Side-chain substitutions in a minibinder against a putative arsenate reductase

The target was a putative arsenate reductase (glutaredoxin) from Bacteroidota: MIKIYHNKLCSKSCAALDLLMSKHVEFNIQEYINDVPSKDEMKNLLAILKMKPLQLIRHHETIFQENFKDLILTDNEWIDVMLQHPILIERPIVVKNGQAVIGRPIENIMKLLQEF

The starting binder had the sequence: SEFMRIIRKFKKDSRNYKKYVKEFAKAAPSGSPAIRRVAKKAVKYAKQKNAGGVAISFVELKLVLKAEAQ

Co-folded model of the target and the binder:
């Protein structure tokens, strides 16, 4: 029902997890660094986030700046880059009932959790 | 190193990735087994017209070079 893509070393991701736990709702945790999304799962995430792959990439990461930032790649190829280097995937991502948000700022998650 | 020079050329001119994969493949026999394995991957991706796969292979090459320099 609700799923969080979580990095336990990230303070914003931890804050999102704490918020979900405080709401007494059932949710699943995917630690996507070690449990990398499938390509189809990533395509679905991008579609419901309404984002291009390059918009989901954390451009501040050293591996991106040093190796990828100036390349001209297709959307499909940018997805492959994220799956090979999942540290590049922006976090946290929270999915509820076919909708998704980036938990930055955390208010995005609060809005997602409002049942309309 | 020659491998690092090829990586830098690719980053500045990635549309021409087949050229740099050819340069890498030519240089790879003088490298370690790990370098030669990465070159085979890069050649495969270049034949598939997969610039993203080539880019990933050059990152792997950079990591192999760093590990071997230790």

All structures and outcomes below were computational predictions, not laboratory measurements.

With F10I/R15Y in place, the binder was predicted to fall far short of its parent, the starting design. Binder F10, in helix 1, had rested against target L71, and loop residue R15 against target I72. The variant could not be placed reliably, and neither substitution could be blamed alone.

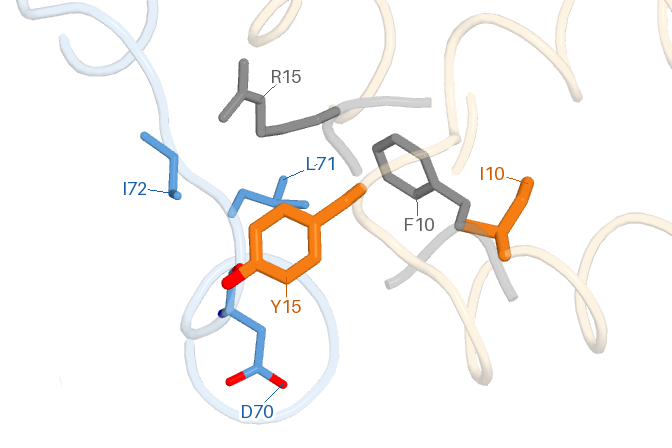
F10I/R15Y beside target D70, L71 and I72, with old side chains gray, new ones orange and target residues blue. Dashes in these pictures mark polar contacts in a single prediction; the description keeps to bonds found in a majority of the models.

F10L/R15Y/A51E was a large predicted regression, again without a dependable binding geometry. Binder A51, in helix 4, had hydrogen-bonded through its backbone to target E77, so glutamate there may have added charge repulsion to the disturbance at positions 10 and 15.

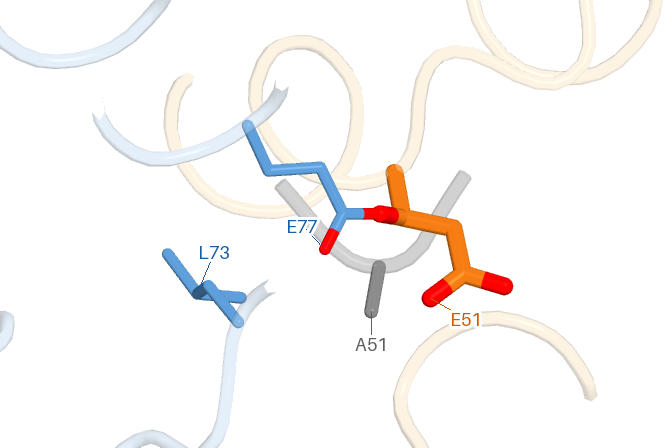
A51E beside target L73 and E77.

The N50L/I56V/K62G variant lost much of its predicted affinity. In the parent, loop residue N50 grazed target E77, while in helix 4, I56 lay against target D80, V81 and Q84, and K62 bonded to target E66 and N67. Glycine cannot supply lysine's side-chain bonds and tends to weaken helices, but the variant's uncertain placement left the cause open.

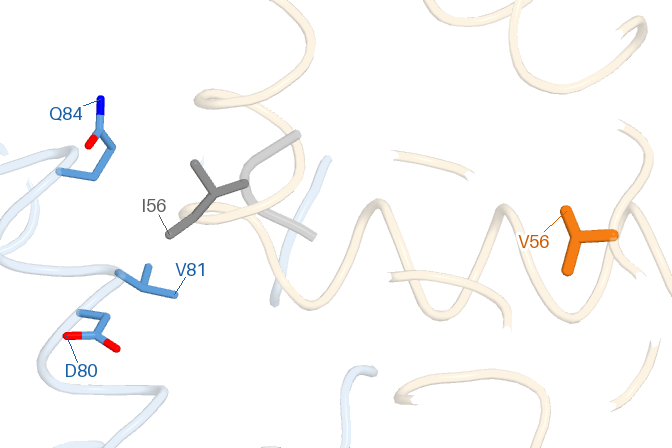
I56V near target D80, V81 and Q84, with the variant superimposed on the parent's pose.

S14F/A51Y/I56Y severely impaired modelled binding. Binder loop residue S14 had only brushed target D70, L71 and I72. Aromatic rings there and on helix 4 may have crowded the interface, although no credible arrangement emerged to confirm this.

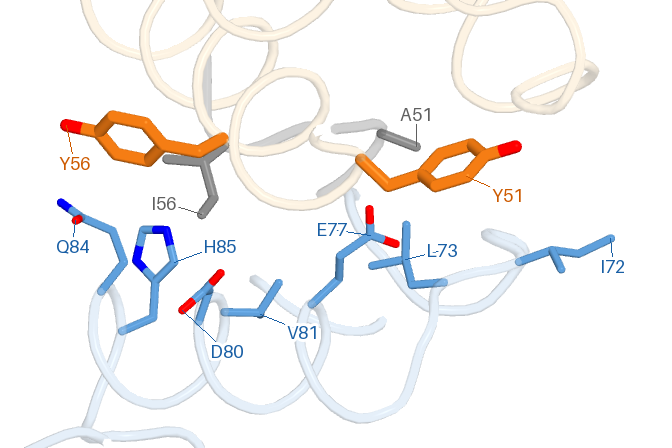
A51Y/I56Y superimposed on the parent's pose, near target L73, E77, V81 and Q84.

Y17P/V43E was predicted to bind far more tightly and became the parent. Neither position, in helices 2 and 3 respectively, touched the target consistently before or after. Elsewhere, binder K11 gained packing against target L71, and binder S14 and R15 gained hydrogen bonds to the backbone of target I72, although binder K62 lost its salt bridge to target E66. The benefit seemed indirect: proline may have restrained the neighboring loop, but its effect was not separated from that of V43E.

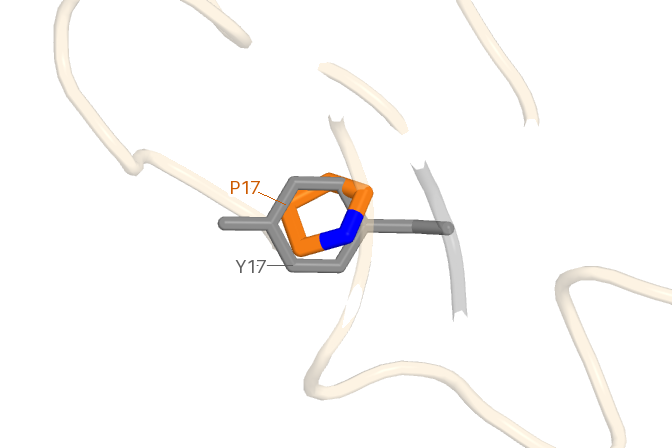
Y17P, with no target residue near enough to be drawn.

R36Q/G53L/I56V rendered the binder more potent in the prediction, and all three substitutions were carried forward. Position 36, in helix 3, remained without lasting contact. Binder L53 reached target D80 and Q84, which glycine had not, while V56 kept target V81 and Q84 and exchanged D80 for F68 and H85. Binder N50 also gained a hydrogen bond to target D80. Leucine plausibly covered unused surface while the smaller valine settled among the target's rings.

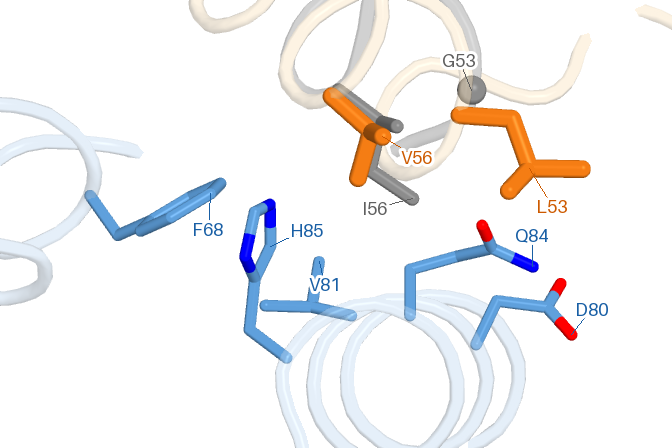
G53L/I56V against target F68, D80, V81, Q84 and H85.

With S14V/N50K/A51N, the binder was predicted to underperform the new parent badly. Binder S14, N50 and A51 had hydrogen-bonded to target I72, D80 and E77 respectively. Removing the serine hydroxyl and the amide at position 50 may have undone this network, but the variant's position was too uncertain to tell.

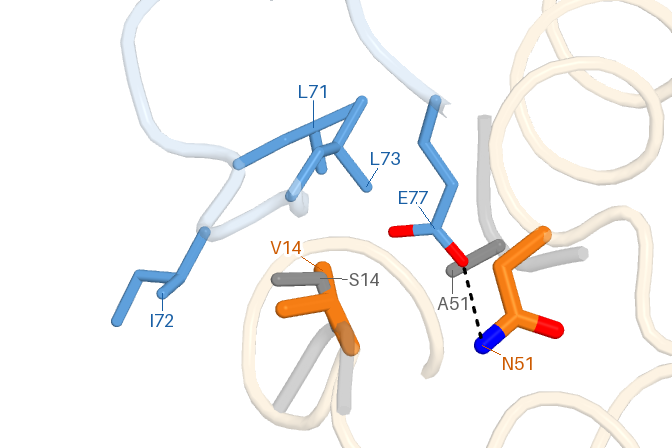
S14V/A51N beside target L71, I72, L73 and E77.

A51L/V56A/K62E marked a steep computed decline. Binder L51 added packing against target L73, but A56 retained only target Q84, and E62 lost the hydrogen bond to target N67. Despite some new contacts elsewhere, binder F10 and K11 also left target L71. Alanine was probably too small for its site, and glutamate poorly suited to the vicinity of target E66.

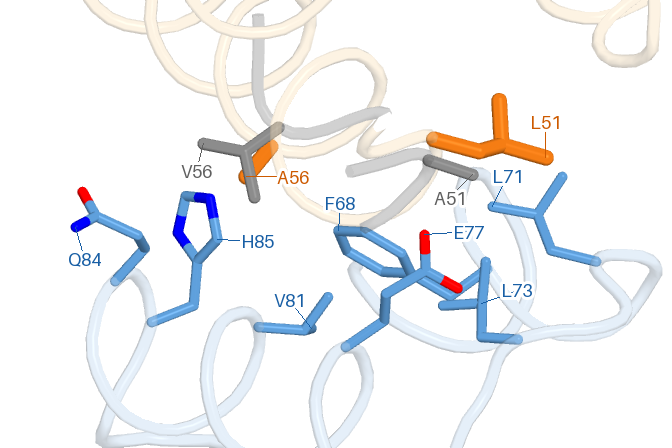
A51L/V56A near target F68, L73, E77, V81, Q84 and H85.

The L53R/V56I variant lost predicted affinity. Binder R53 formed a salt bridge with target D80 but gave up Q84, while binder I56 traded target H85 for D80. The new charge pair apparently did not compensate for the altered packing.

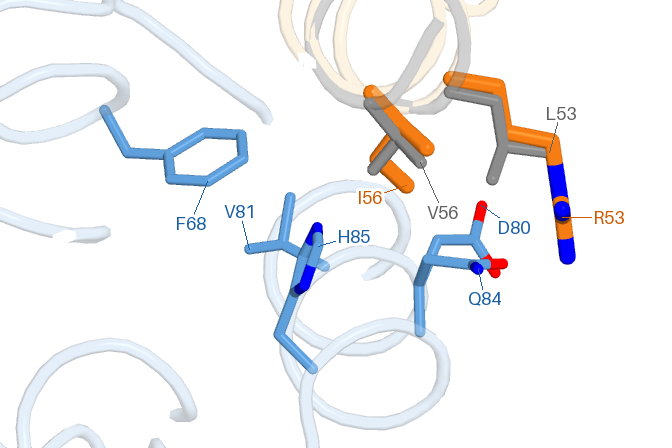
L53R/V56I against target F68, D80, V81, Q84 and H85.

R15K/A51K weakened modelled binding. Binder R15 had packed against target I72, bonded to its backbone and formed a salt bridge with target E77; lysine sustained none of this. Binder K51 reached target I72 and L73, but binder F10, K11 and S14 all slipped off target L71. Arginine's broad guanidinium group may bridge partners that a single amine cannot.

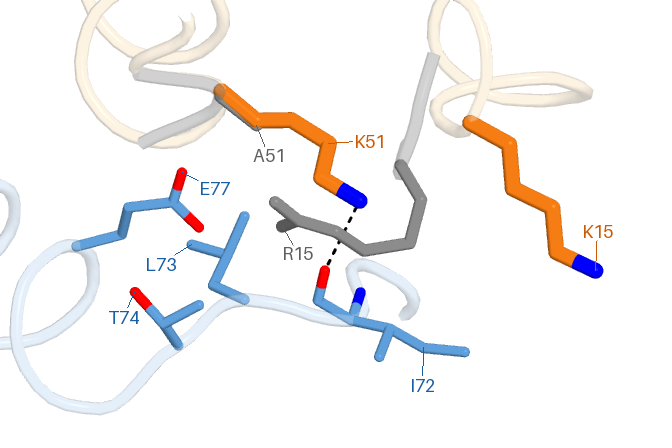
R15K/A51K beside target I72, L73, T74 and E77.

S14D/A51L/K62Y was predicted to bind far more loosely. Binder D14 stayed against target L71, but both it and R15 lost their hold on target I72, and binder Y62 lost target N67. Binder L51 again reached target L73. Unlike serine, charged aspartate has no side-chain hydrogen-bond donor, which may have released the loop.

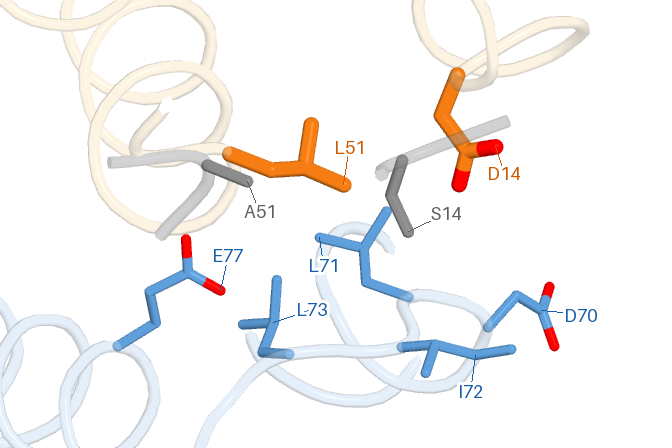
S14D/A51L near target D70, L71, I72, L73 and E77.

R15K/V56I left the binder much less potent in the model. Lysine again forfeited target I72 and E77, while isoleucine kept target F68, V81 and Q84 but not H85. Weakening the loop and helix 4 together probably explained the size of the loss.

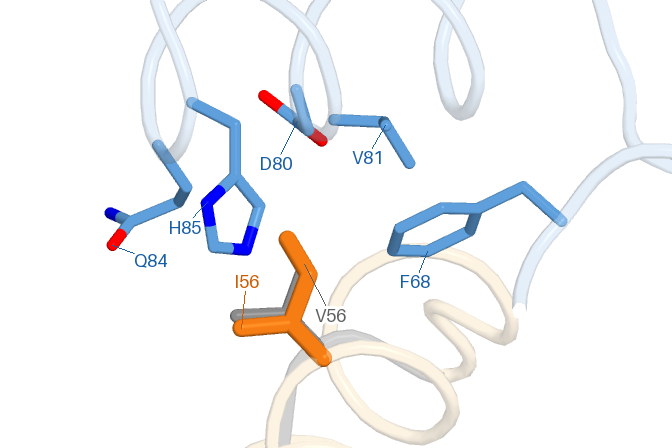
V56I against target F68, D80, V81, Q84 and H85.

With K11M/N50K/V56W, the binder was expected to fare far worse than the parent, and it found no convincing position on the target. Binder K11 had hydrogen-bonded to the backbone of target E66, which a methionine side chain cannot do. The bond from binder N50 to target D80 was also at risk, and tryptophan may have overfilled valine's site.

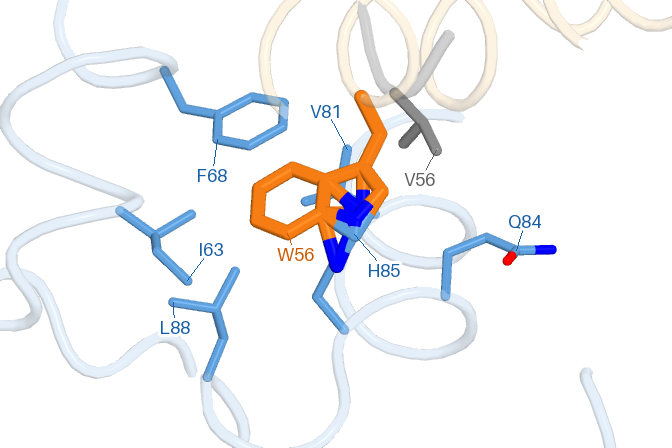
V56W among target I63, F68, V81, Q84, H85 and L88.

Q36R/V56I/S57A was a predicted step backward. Binder positions 36 and 57 made no persistent target contact in either form, whereas I56 once more lacked target H85. This trial pointed most directly to a preference for valine over isoleucine, although indirect effects of the other substitutions remained possible.

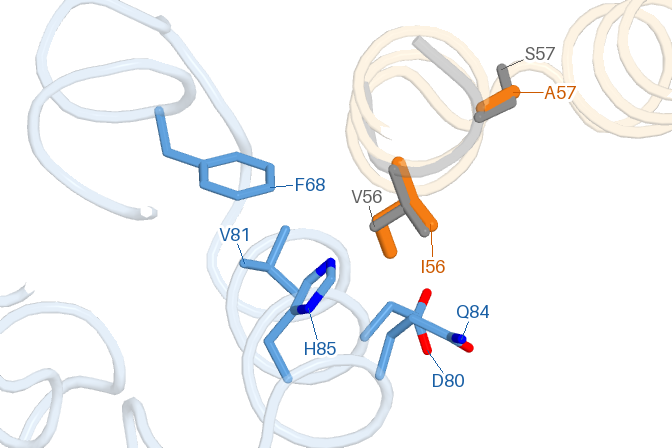
V56I/S57A near target F68, D80, V81, Q84 and H85.

The R15W/N50H/V56L variant suffered a large loss of computed affinity. Binder W15 and H50 disengaged, and L56 exchanged target Q84 and H85 for L73 as the binder shifted. Binder K62 replaced K11 on the backbone of target E66, and binder F10 and K11 left target L71. Hydrophobic contact at position 56 was apparently insufficient to preserve the arrangement.

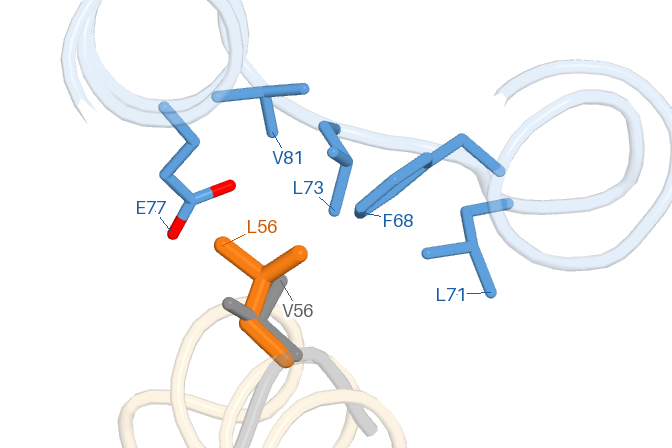
V56L near target F68, L71, L73, E77 and V81, with the parent superimposed on the variant's pose.

R8K/R15K/L53Y greatly impaired predicted binding and yielded no trustworthy complex. Binder R8, in helix 1, had no stable target partner. The likelier causes were therefore the removal of R15 or a bulky tyrosine where leucine had met target D80 and Q84.

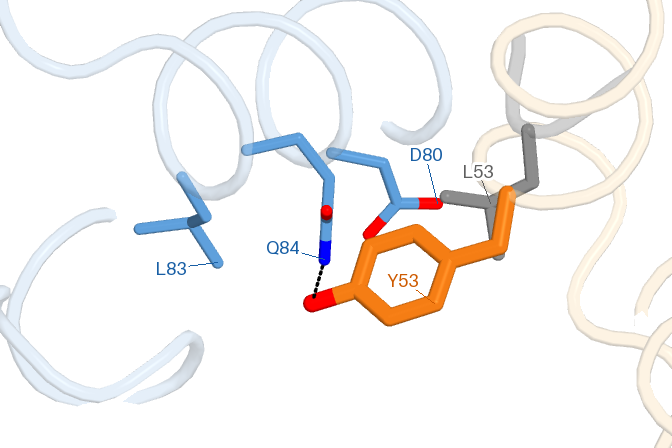
L53Y beside target D80, L83 and Q84.

K11P/A25I was predicted to be on par with the parent, which was retained. Binder P11 lost the hydrogen bond to target E66 but still lay against target L71, while position 25, in helix 2, stayed out of steady contact. That hydrogen bond thus seemed dispensable in this setting.

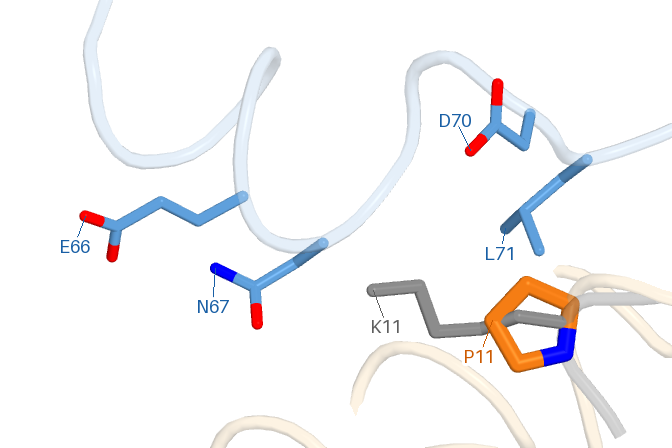
K11P near target E66, N67, D70 and L71.

F10L/K11Y made the binder far less potent in the prediction. Both positions lost target L71, although Y11 hydrogen-bonded to target N67. Binder S14 also left L71, and both S14 and R15 lost their bonds to the backbone of target I72, suggesting that helix 1 packing helped position the loop.

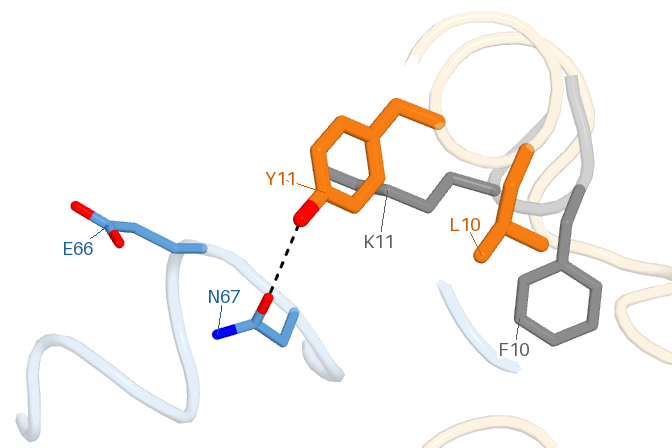
F10L/K11Y near target E66 and N67, with the parent superimposed on the variant's pose.

The best design carried Y17P/R36Q/V43E/G53L/I56V and was predicted to bind far better than the start, through a confidently modelled interface: SEFMRIIRKFKKDSRNPKKYVKEFAKAAPSGSPAIQRVAKKAEKYAKQKNAGLVAVSFVELKLVLKAEAQ

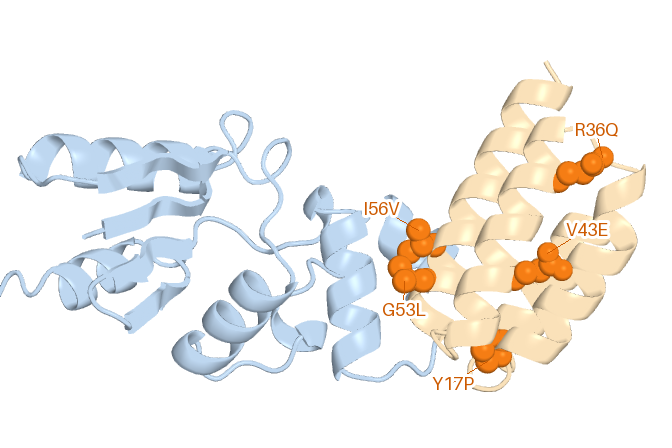
The final complex, with the target pale blue, the binder pale orange and side chains differing from the start as orange spheres.

Overall, the predictions favored a binder that held two neighboring surfaces. At the target's L71–I72 loop, they favored aromatic F10, a side chain at 11 able to pack against L71, small polar S14, and arginine at 15, which also reached target E77. Binder P17 and E43, tested only together, appeared to support this grip indirectly.

Against the target's helices, the favored binder presented hydrophobic L53, A55 and V59 around a compact V56, with small A51 and hydrogen-bonding N50 and K62 at the edges. Because substitutions were always combined, these individual preferences remained inferences. The predictions argued against replacing F10 or R15, making position 56 larger or smaller than valine, placing acidic residues at 14, 51 or 62, and gaining an isolated contact at the expense of the hold on target L71 and I72.